User: The target is a PIN domain nuclease: MGAVKLLLDTCAFLWLATEPKRLSKAVTEALDDVTNERWLSDVTLWEISLKHSIGKLPLPEPPRDWIPKQTAFFDLQPLHIDAQAIFQSAELPNVHRDPFDRLLAAQAIGGAFRFLTIDEAFDDLGVDRLW
The starting binder is a nanobody: QVQLVESGGGLVQAGGSLRLSCAASGFTIRGLDAWWYRQAPGKEREWVAAIVELGPLIWYADSVKGRFTISRDNAKNTVYLQMNSLKPEDTAVYYCNVADSSDYFNIEEYWGQGTQVTVSA

The two are predicted to dock like this:
């Protein structure tokens, strides 16, 4: 089997960084496989930073300091937002309204990522979900 | 009528336990963020525990980690804070907060009136 590109959703990233025992066995094994690529979207950076800025997500440090430490420690590759993902996110089925989730799903589909999320609602958006 | 009501506070000796309840009426807590804050006299209000709807994710302030447990029962529309190994510095008025933060710029939130916790040496 060729290298698999893994994209973390926001919750999976937060659990990886804070409570890795909350990750499923399948997700843990996929992340531990050195042949797989581990990716973190700018969408997740945005969602964490925004939720922290409004006082609704406590972190040990500000996001600008905390997130880079986690990405370096876990060797996560950055996935930047492009216009194609933005357009595709608006074209997804209207079964999921959270704009962050829709943009992550668009990135996962467009980039042929295996999407690491516990949220079964993503199955209706056409992602290749792993949990 | 929309309301959060805290209960379960009181006087307890150091090392003791209390369980706080926060009952919601007039709206459902399912899918909302749930928080406990506390405020000691002369100090700013500080958060101590949270259930954040990003998974969900459960957070504790360092000062209470390992001693306090936040939980909720959606069927009873109630948020709980189990407080164990209480210390005199835990003395404060404890407030429940429930919030819909899915619209990050128009957060709808509800606060209780608070319940006093006093921990004697």
């Amino acid at each position: 089997m060729g290298a698999v590109k893994l994209l973390l959703d926001t919750c999976a990233f937060l659990w990886l960084a804070t409570e890795p025992k909350r990750l499923s066995k399948a997700v843990t094994e996929a992340l531990d496989d050195v042949t797989n690529e581990r990716w973190l979207s700018d969408v997740t950076l945005w969602e964490i930073s925004l939720k922290h800025s409004i006082g609704k997500l406590p972190l040990p440090e500000p996001p600008r300091d905390w997130i880079p430490k986690q990405t370096a420690f876990f060797d996560l590759q950055p996935l930047h937002i492009d216009a194609q993902a933005i357009f595709q996110s608006a074209e997804l089925p209207n079964v999921h309204r959270d704009p962050f989730d829709r943009l992550l799903a668009a990135q996962a589909i467009g980039g042929a990522f295996r999407f690491l999320t516990i949220d079964e609602a993503f199955d209706d958006l056409g992602v290749d979900r792993l949990w | 009528q929309v309301q959060l009501v805290e209960s379960g506070g009181g006087l307890v000796q150091a090392g003791g336990s209390l369980r706080l309840s926060c009952a919601a009426s007039g709206f459902t807590i399912r899918g909302l963020d749930a928080w406990w804050y506390r405020q000691a006299p002369g100090k700013e209000r500080e958060w101590v525990a949270a259930i954040v709807e990003l998974g969900p994710l459960i957070w504790y302030a360092d000062s209470v980690k390992g001693r306090f447990t936040i939980s909720r029962d959606n069927a009873k529309n109630t948020v709980y804070l189990q407080m164990n190994s209480l210390k005199p510095e835990d003395t404060a008025v404890y407030y429940c907060n429930v919030a819909d933060s899915s619209d990050y710029f128009n957060i709808e939130e509800y606060w209780g009136q608070g319940t006093q916790v006093t921990v004697s040496a």
Where do they meet?

Expert: The structures and effects on binding here are a model's predictions, not measurements. Numbering is sequential along each chain, without an antibody scheme. Binder CDR2 lies against a patch around target L14, L57 and P58. Binder D33 and E109 form salt bridges with target K51 and K56 respectively, while binder Y104 rests on target L50, K51, I54 and F100.

User: Estimate how binding responds to two binder swaps, G to A at position 55 and S to T at position 101.

Expert: It likely improves, making this the current lead. Binder A55 settles against target C11 and W15, which glycine only grazes. Binder T101 keeps serine's hydrogen bond to target K51 and also reaches target I54. Either added methyl group could account for the gain.

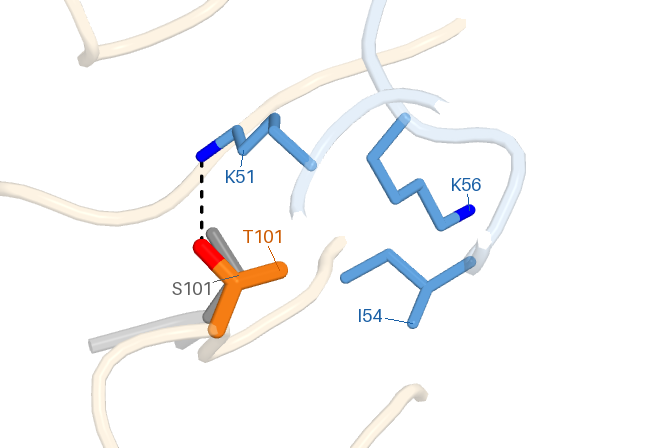
S to T at position 101 beside target K51, I54 and K56, with the old side chain gray, the new orange and target residues blue. In every panel, a dashed line is a polar contact in that particular model; the text goes by what most predictions agree on, which may be fewer bonds.

User: What is the impact of W to F at position 35 with T to F at position 101?

Expert: Predicted binding strength drops sharply, with no reliable pose. In the current lead, binder W35 lies against target K56 and P58, and binder T101 hydrogen-bonds to target K51. Shrinking the first or replacing the second's hydroxyl with a ring could be responsible.

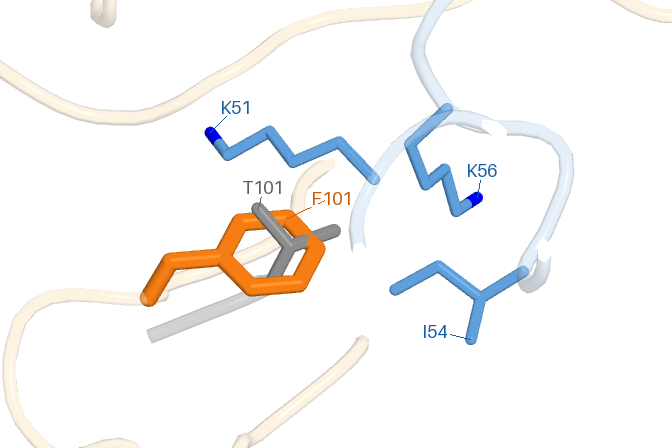
T to F at position 101, with target K51, I54 and K56.

User: Does P to E at position 56 leave binding intact?

Expert: Yes, and predicted binding improves greatly, so the swap is kept. Proline only brushes target W15 and R22, whereas binder E56 makes a backbone hydrogen bond with R22. Binder A55 gains one with target W15, and binder E53 gains a salt bridge to target K51. Removing the rigid proline may let CDR2 settle better.

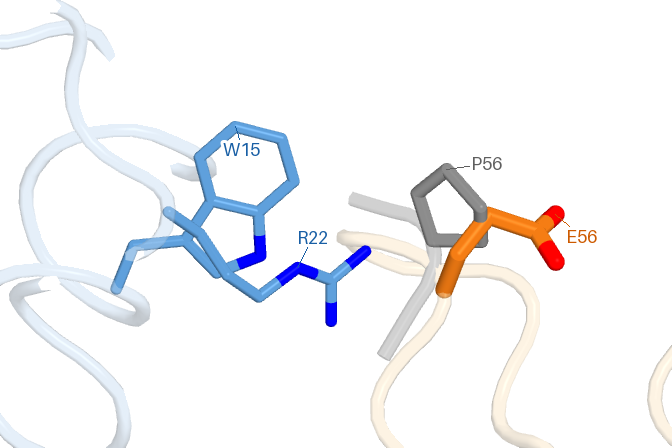
P to E at position 56, with target W15 and R22.

User: Estimate the effect of I to T at position 58 with Y to V at position 104.

Expert: This likely impairs binding severely. Binder position 58 goes from no lasting contact to grazing target E19. Binder V104 still meets target L50 and I54 but lacks tyrosine's reach to K51 and F100. Both salt bridges to target K51 also disappear.

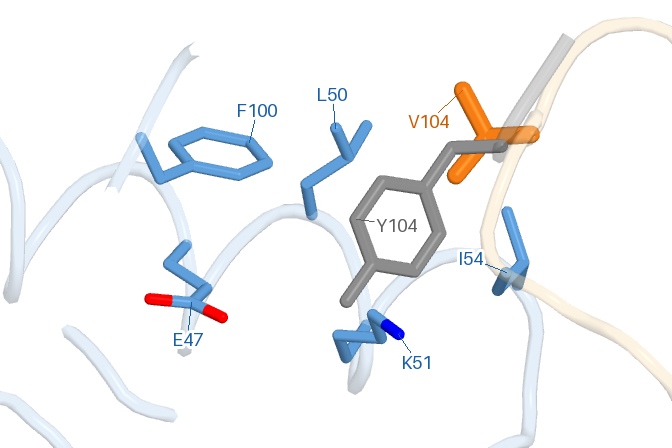
Y to V at position 104, with target L50, K51, I54 and F100.

User: How does Y to R at position 104 alone affect binding strength?

Expert: It is predicted to decrease. Arginine gains a salt bridge to target E47 and still touches L50 and F100, but gives up packing against target K51 and I54. The charge pair apparently cannot replace the ring's broad contact.

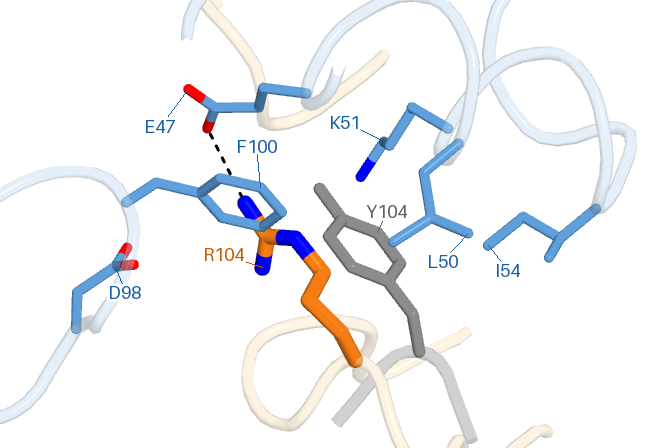
Y to R at position 104, with target E47, L50, K51, I54 and F100.

User: Does binding survive N to P at position 97?

Expert: No, it is expected to suffer badly, and no dependable pose emerges. Binder N97, in CDR3, hydrogen-bonds to target K56. Proline's side chain cannot do that, and it may also distort the backbone.

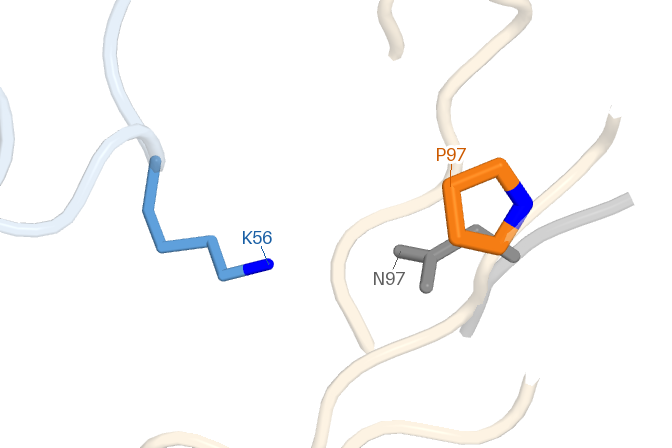
N to P at position 97, with target K56.

User: Estimate whether T to R at position 101 helps or hurts.

Expert: It likely hurts greatly, leaving the binder's placement uncertain. Threonine sits against target K51 and K56, where a long, positive arginine would plausibly be crowded and repelled.

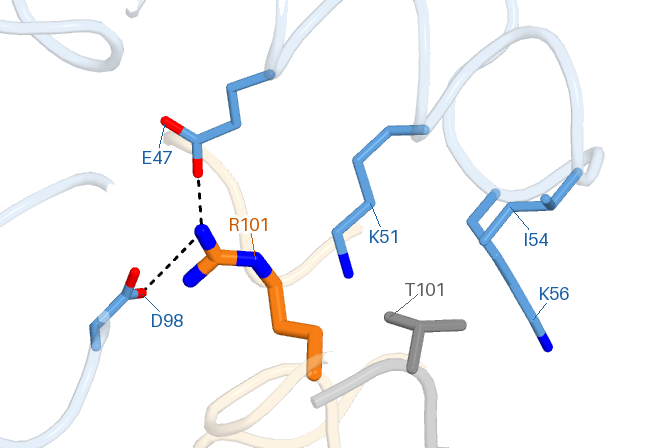
T to R at position 101, with target K51, I54 and K56.

User: Identify the impact of T to I at position 101.

Expert: Computed binding strength falls steeply. Isoleucine touches target K51 and K56 but loses the hydrogen bond to K51 and the contact with target I54. Binder D33 loses its salt bridge too. This position seems to need a small side chain with a hydroxyl.

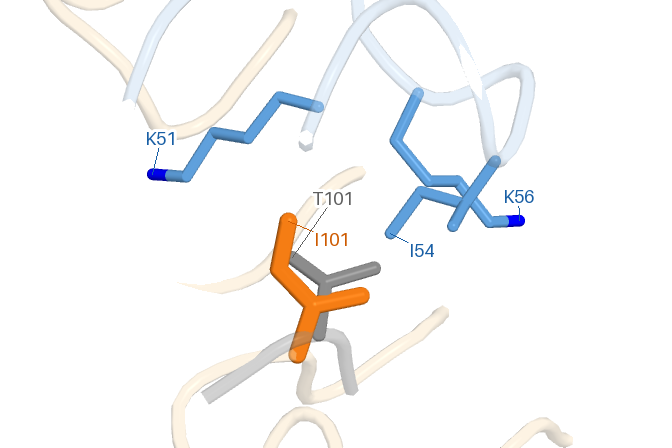
T to I at position 101, with target K51, I54 and K56.

User: Do V to W at position 52 and T to V at position 101 leave binding intact?

Expert: No, predicted binding is far weaker, without a trustworthy pose. Binder V52 lightly touches target K51, K56, L57 and P58, and tryptophan may not fit there. Binder V101 keeps threonine's shape but lacks its hydroxyl. This step cannot separate the two effects.

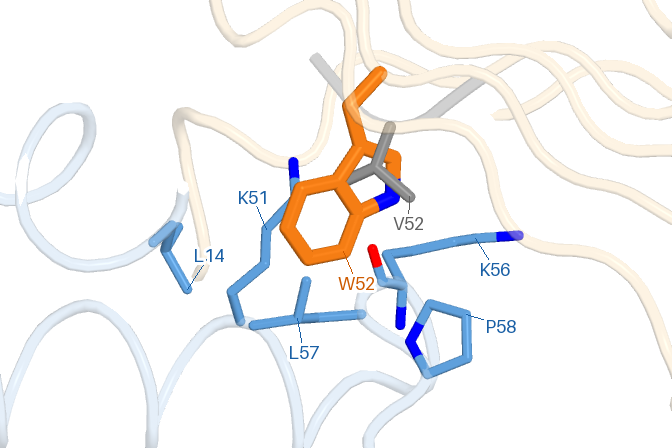
V to W at position 52, with the variant laid onto the earlier pose beside target K51, K56, L57 and P58.

User: Estimate the combined effect of D to K at position 33, W to D at position 35, Y to F at position 104 and I to Q at position 107.

Expert: Binding is likely much worse, and no clear pose is found. The swaps reverse the charge facing target K51, remove a ring from target P58, and alter two side chains that lie against target I54. Their individual costs are unknown.

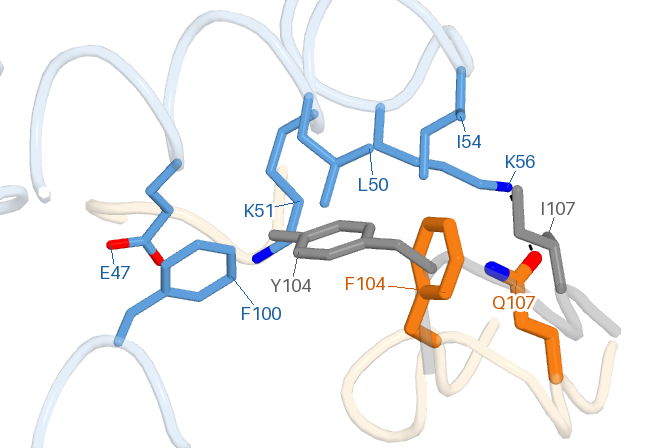
Y to F at position 104 and I to Q at position 107, with target L50, K51, I54 and F100.

User: What is the impact of R to E at position 30, A to L at position 34, I to V at position 107 and E to K at position 108?

Expert: Predicted binding strength increases, and all four swaps join the current lead. Binder V107 only skims target I54, where isoleucine sits more snugly, and the other three positions have no stable target contact before or after. The contacts do not explain this gain.

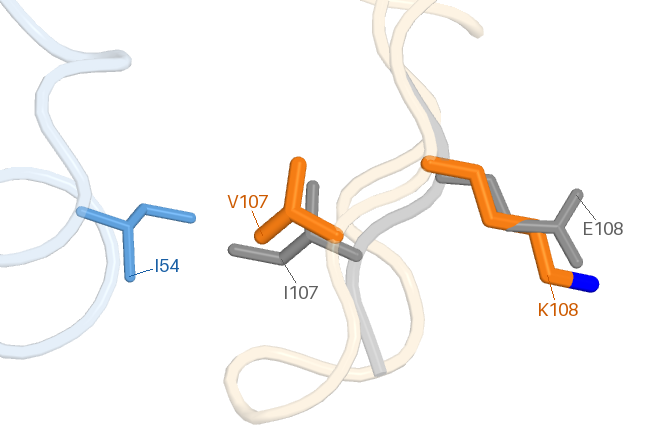
I to V at position 107 and E to K at position 108, with target I54.

User: Is binding intact after D to W at position 33, A to W at position 55, W to L at position 59 and Y to Q at position 104?

Expert: No, modelled binding deteriorates greatly, with no credible pose. The binder gives up an acid paired with target K51 and the rings covering target P58 to P60 and F100. Tryptophan may also overfill alanine's spot against target C11, L14 and W15.

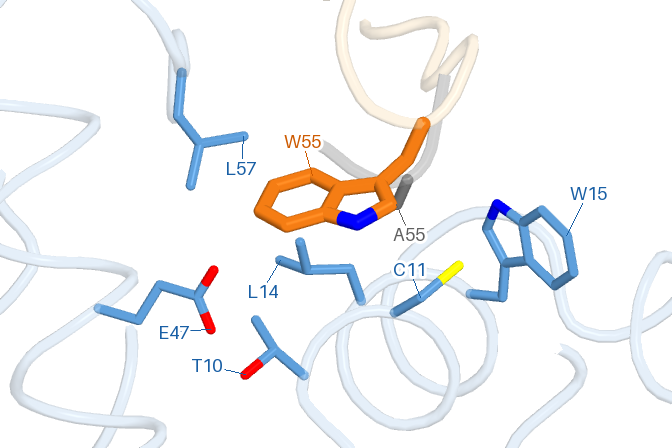
A to W at position 55, with target C11, L14 and W15.

User: Estimate what follows from D to N at position 33, A to K at position 55, L to A at position 57 and E to V at position 109.

Expert: Binding is likely far poorer, and the pose changes. Binder N33 moves to target L16 through T18, binder K55 lands near the like-charged target R38, and binder A57 loses target L14. Binder V109 lies on target P58 to P60. Losing two acids that pair with target K51 and K56 may unseat the binder.

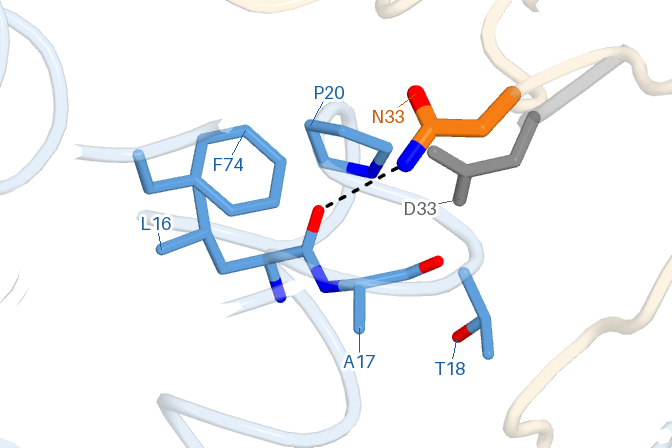
D to N at position 33, with the old binder laid onto the new pose near target L16, A17, T18 and P20.

User: Identify the impact of D to H at position 33, W to A at position 35, E to D at position 53 and L to I at position 54.

Expert: Expected binding strength decreases sharply. Binder D53 and I54 preserve their predecessors' contacts. Binder H33 trades the salt bridge with target K51 for contact with K56, and binder A35 no longer reaches target K56 or P58. That points toward these two CDR1 swaps, though neither is isolated.

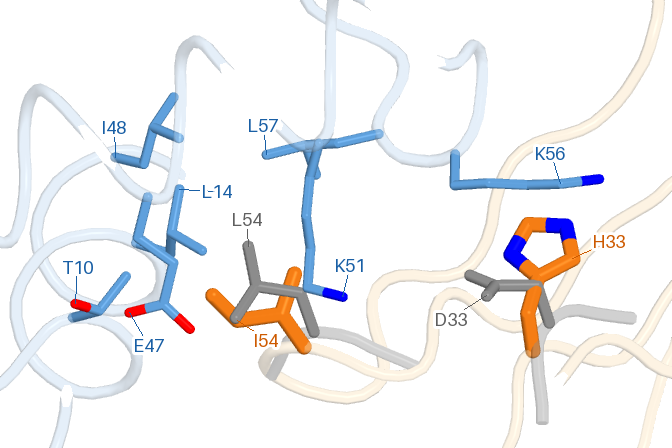
L to I at position 54 and D to H at position 33, with target T10, L14, E47, K51 and K56.

User: Do L to K at position 54 and T to I at position 101 preserve binding?

Expert: No, they are predicted to impair it severely. Binder K54 leaves leucine's seat on target T10, L14, E47 and K51 to pair with target D101. Binder I101, already costly alone, again lacks the hydrogen bond to target K51, so the new lysine's share is unclear.

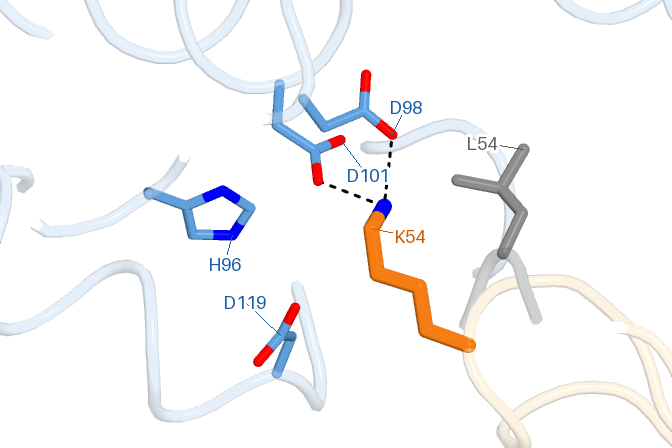
L to K at position 54, with the old binder laid onto the new pose near target H96, D98, D101 and D119.

User: Estimate the effect of A to Y at position 55 with Y to E at position 104.

Expert: It likely weakens binding greatly. Binder Y55 adds contacts, including a hydrogen bond to target E47, but binder E104 retains only target L50, and both salt bridges to target K51 vanish. The new contacts apparently do not offset those losses.

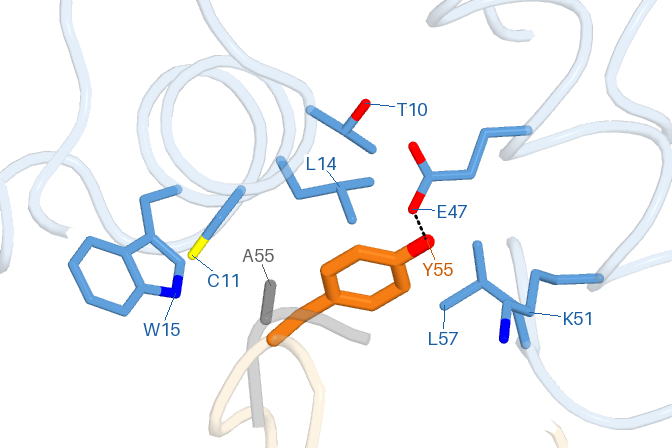
A to Y at position 55, with target T10, C11, L14, W15 and E47.

User: Which design comes out best, and what does this target want?

Expert: The best carries binder E30, L34, A55, E56, T101, V107 and K108. It has a confidently modelled interface and is predicted to bind far better than the start: QVQLVESGGGLVQAGGSLRLSCAASGFTIEGLDLWWYRQAPGKEREWVAAIVELAELIWYADSVKGRFTISRDNAKNTVYLQMNSLKPEDTAVYYCNVADTSDYFNVKEYWGQGTQVTVSA

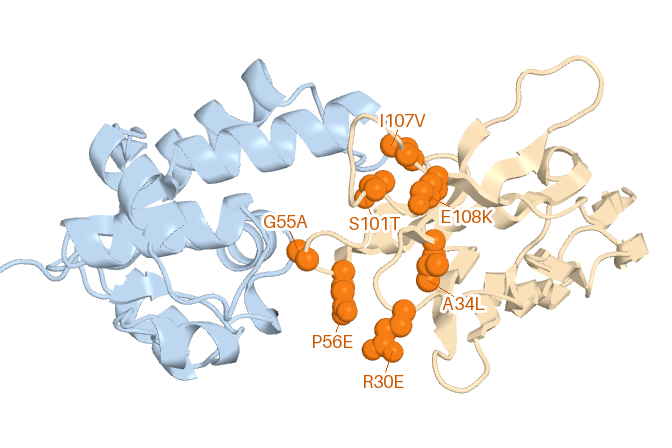
The final complex, with the target pale blue, the binder pale orange and side chains that differ from the start as orange spheres.

The predictions favor surrounding two target lysines with acids and hydrogen-bond partners: binder D33, E53 and T101 for K51, and binder Y37, N97 and E109 for K56. Around these, they favor aromatic packing, with binder W35, W47 and W59 on target P58, and binder Y104 across target L50, K51, I54 and F100. In CDR2, they favor an aliphatic residue at 54, a small alanine at 55 against target C11 and W15, and glutamate over proline at 56.

They argue most directly against replacing the small hydroxyl side chain at binder 101 with a larger nonpolar or positive one, and against proline at 97 or arginine at 104. Removing binder D33 or W35, or enlarging A55, also looks unfavorable, though that evidence comes only from combined swaps.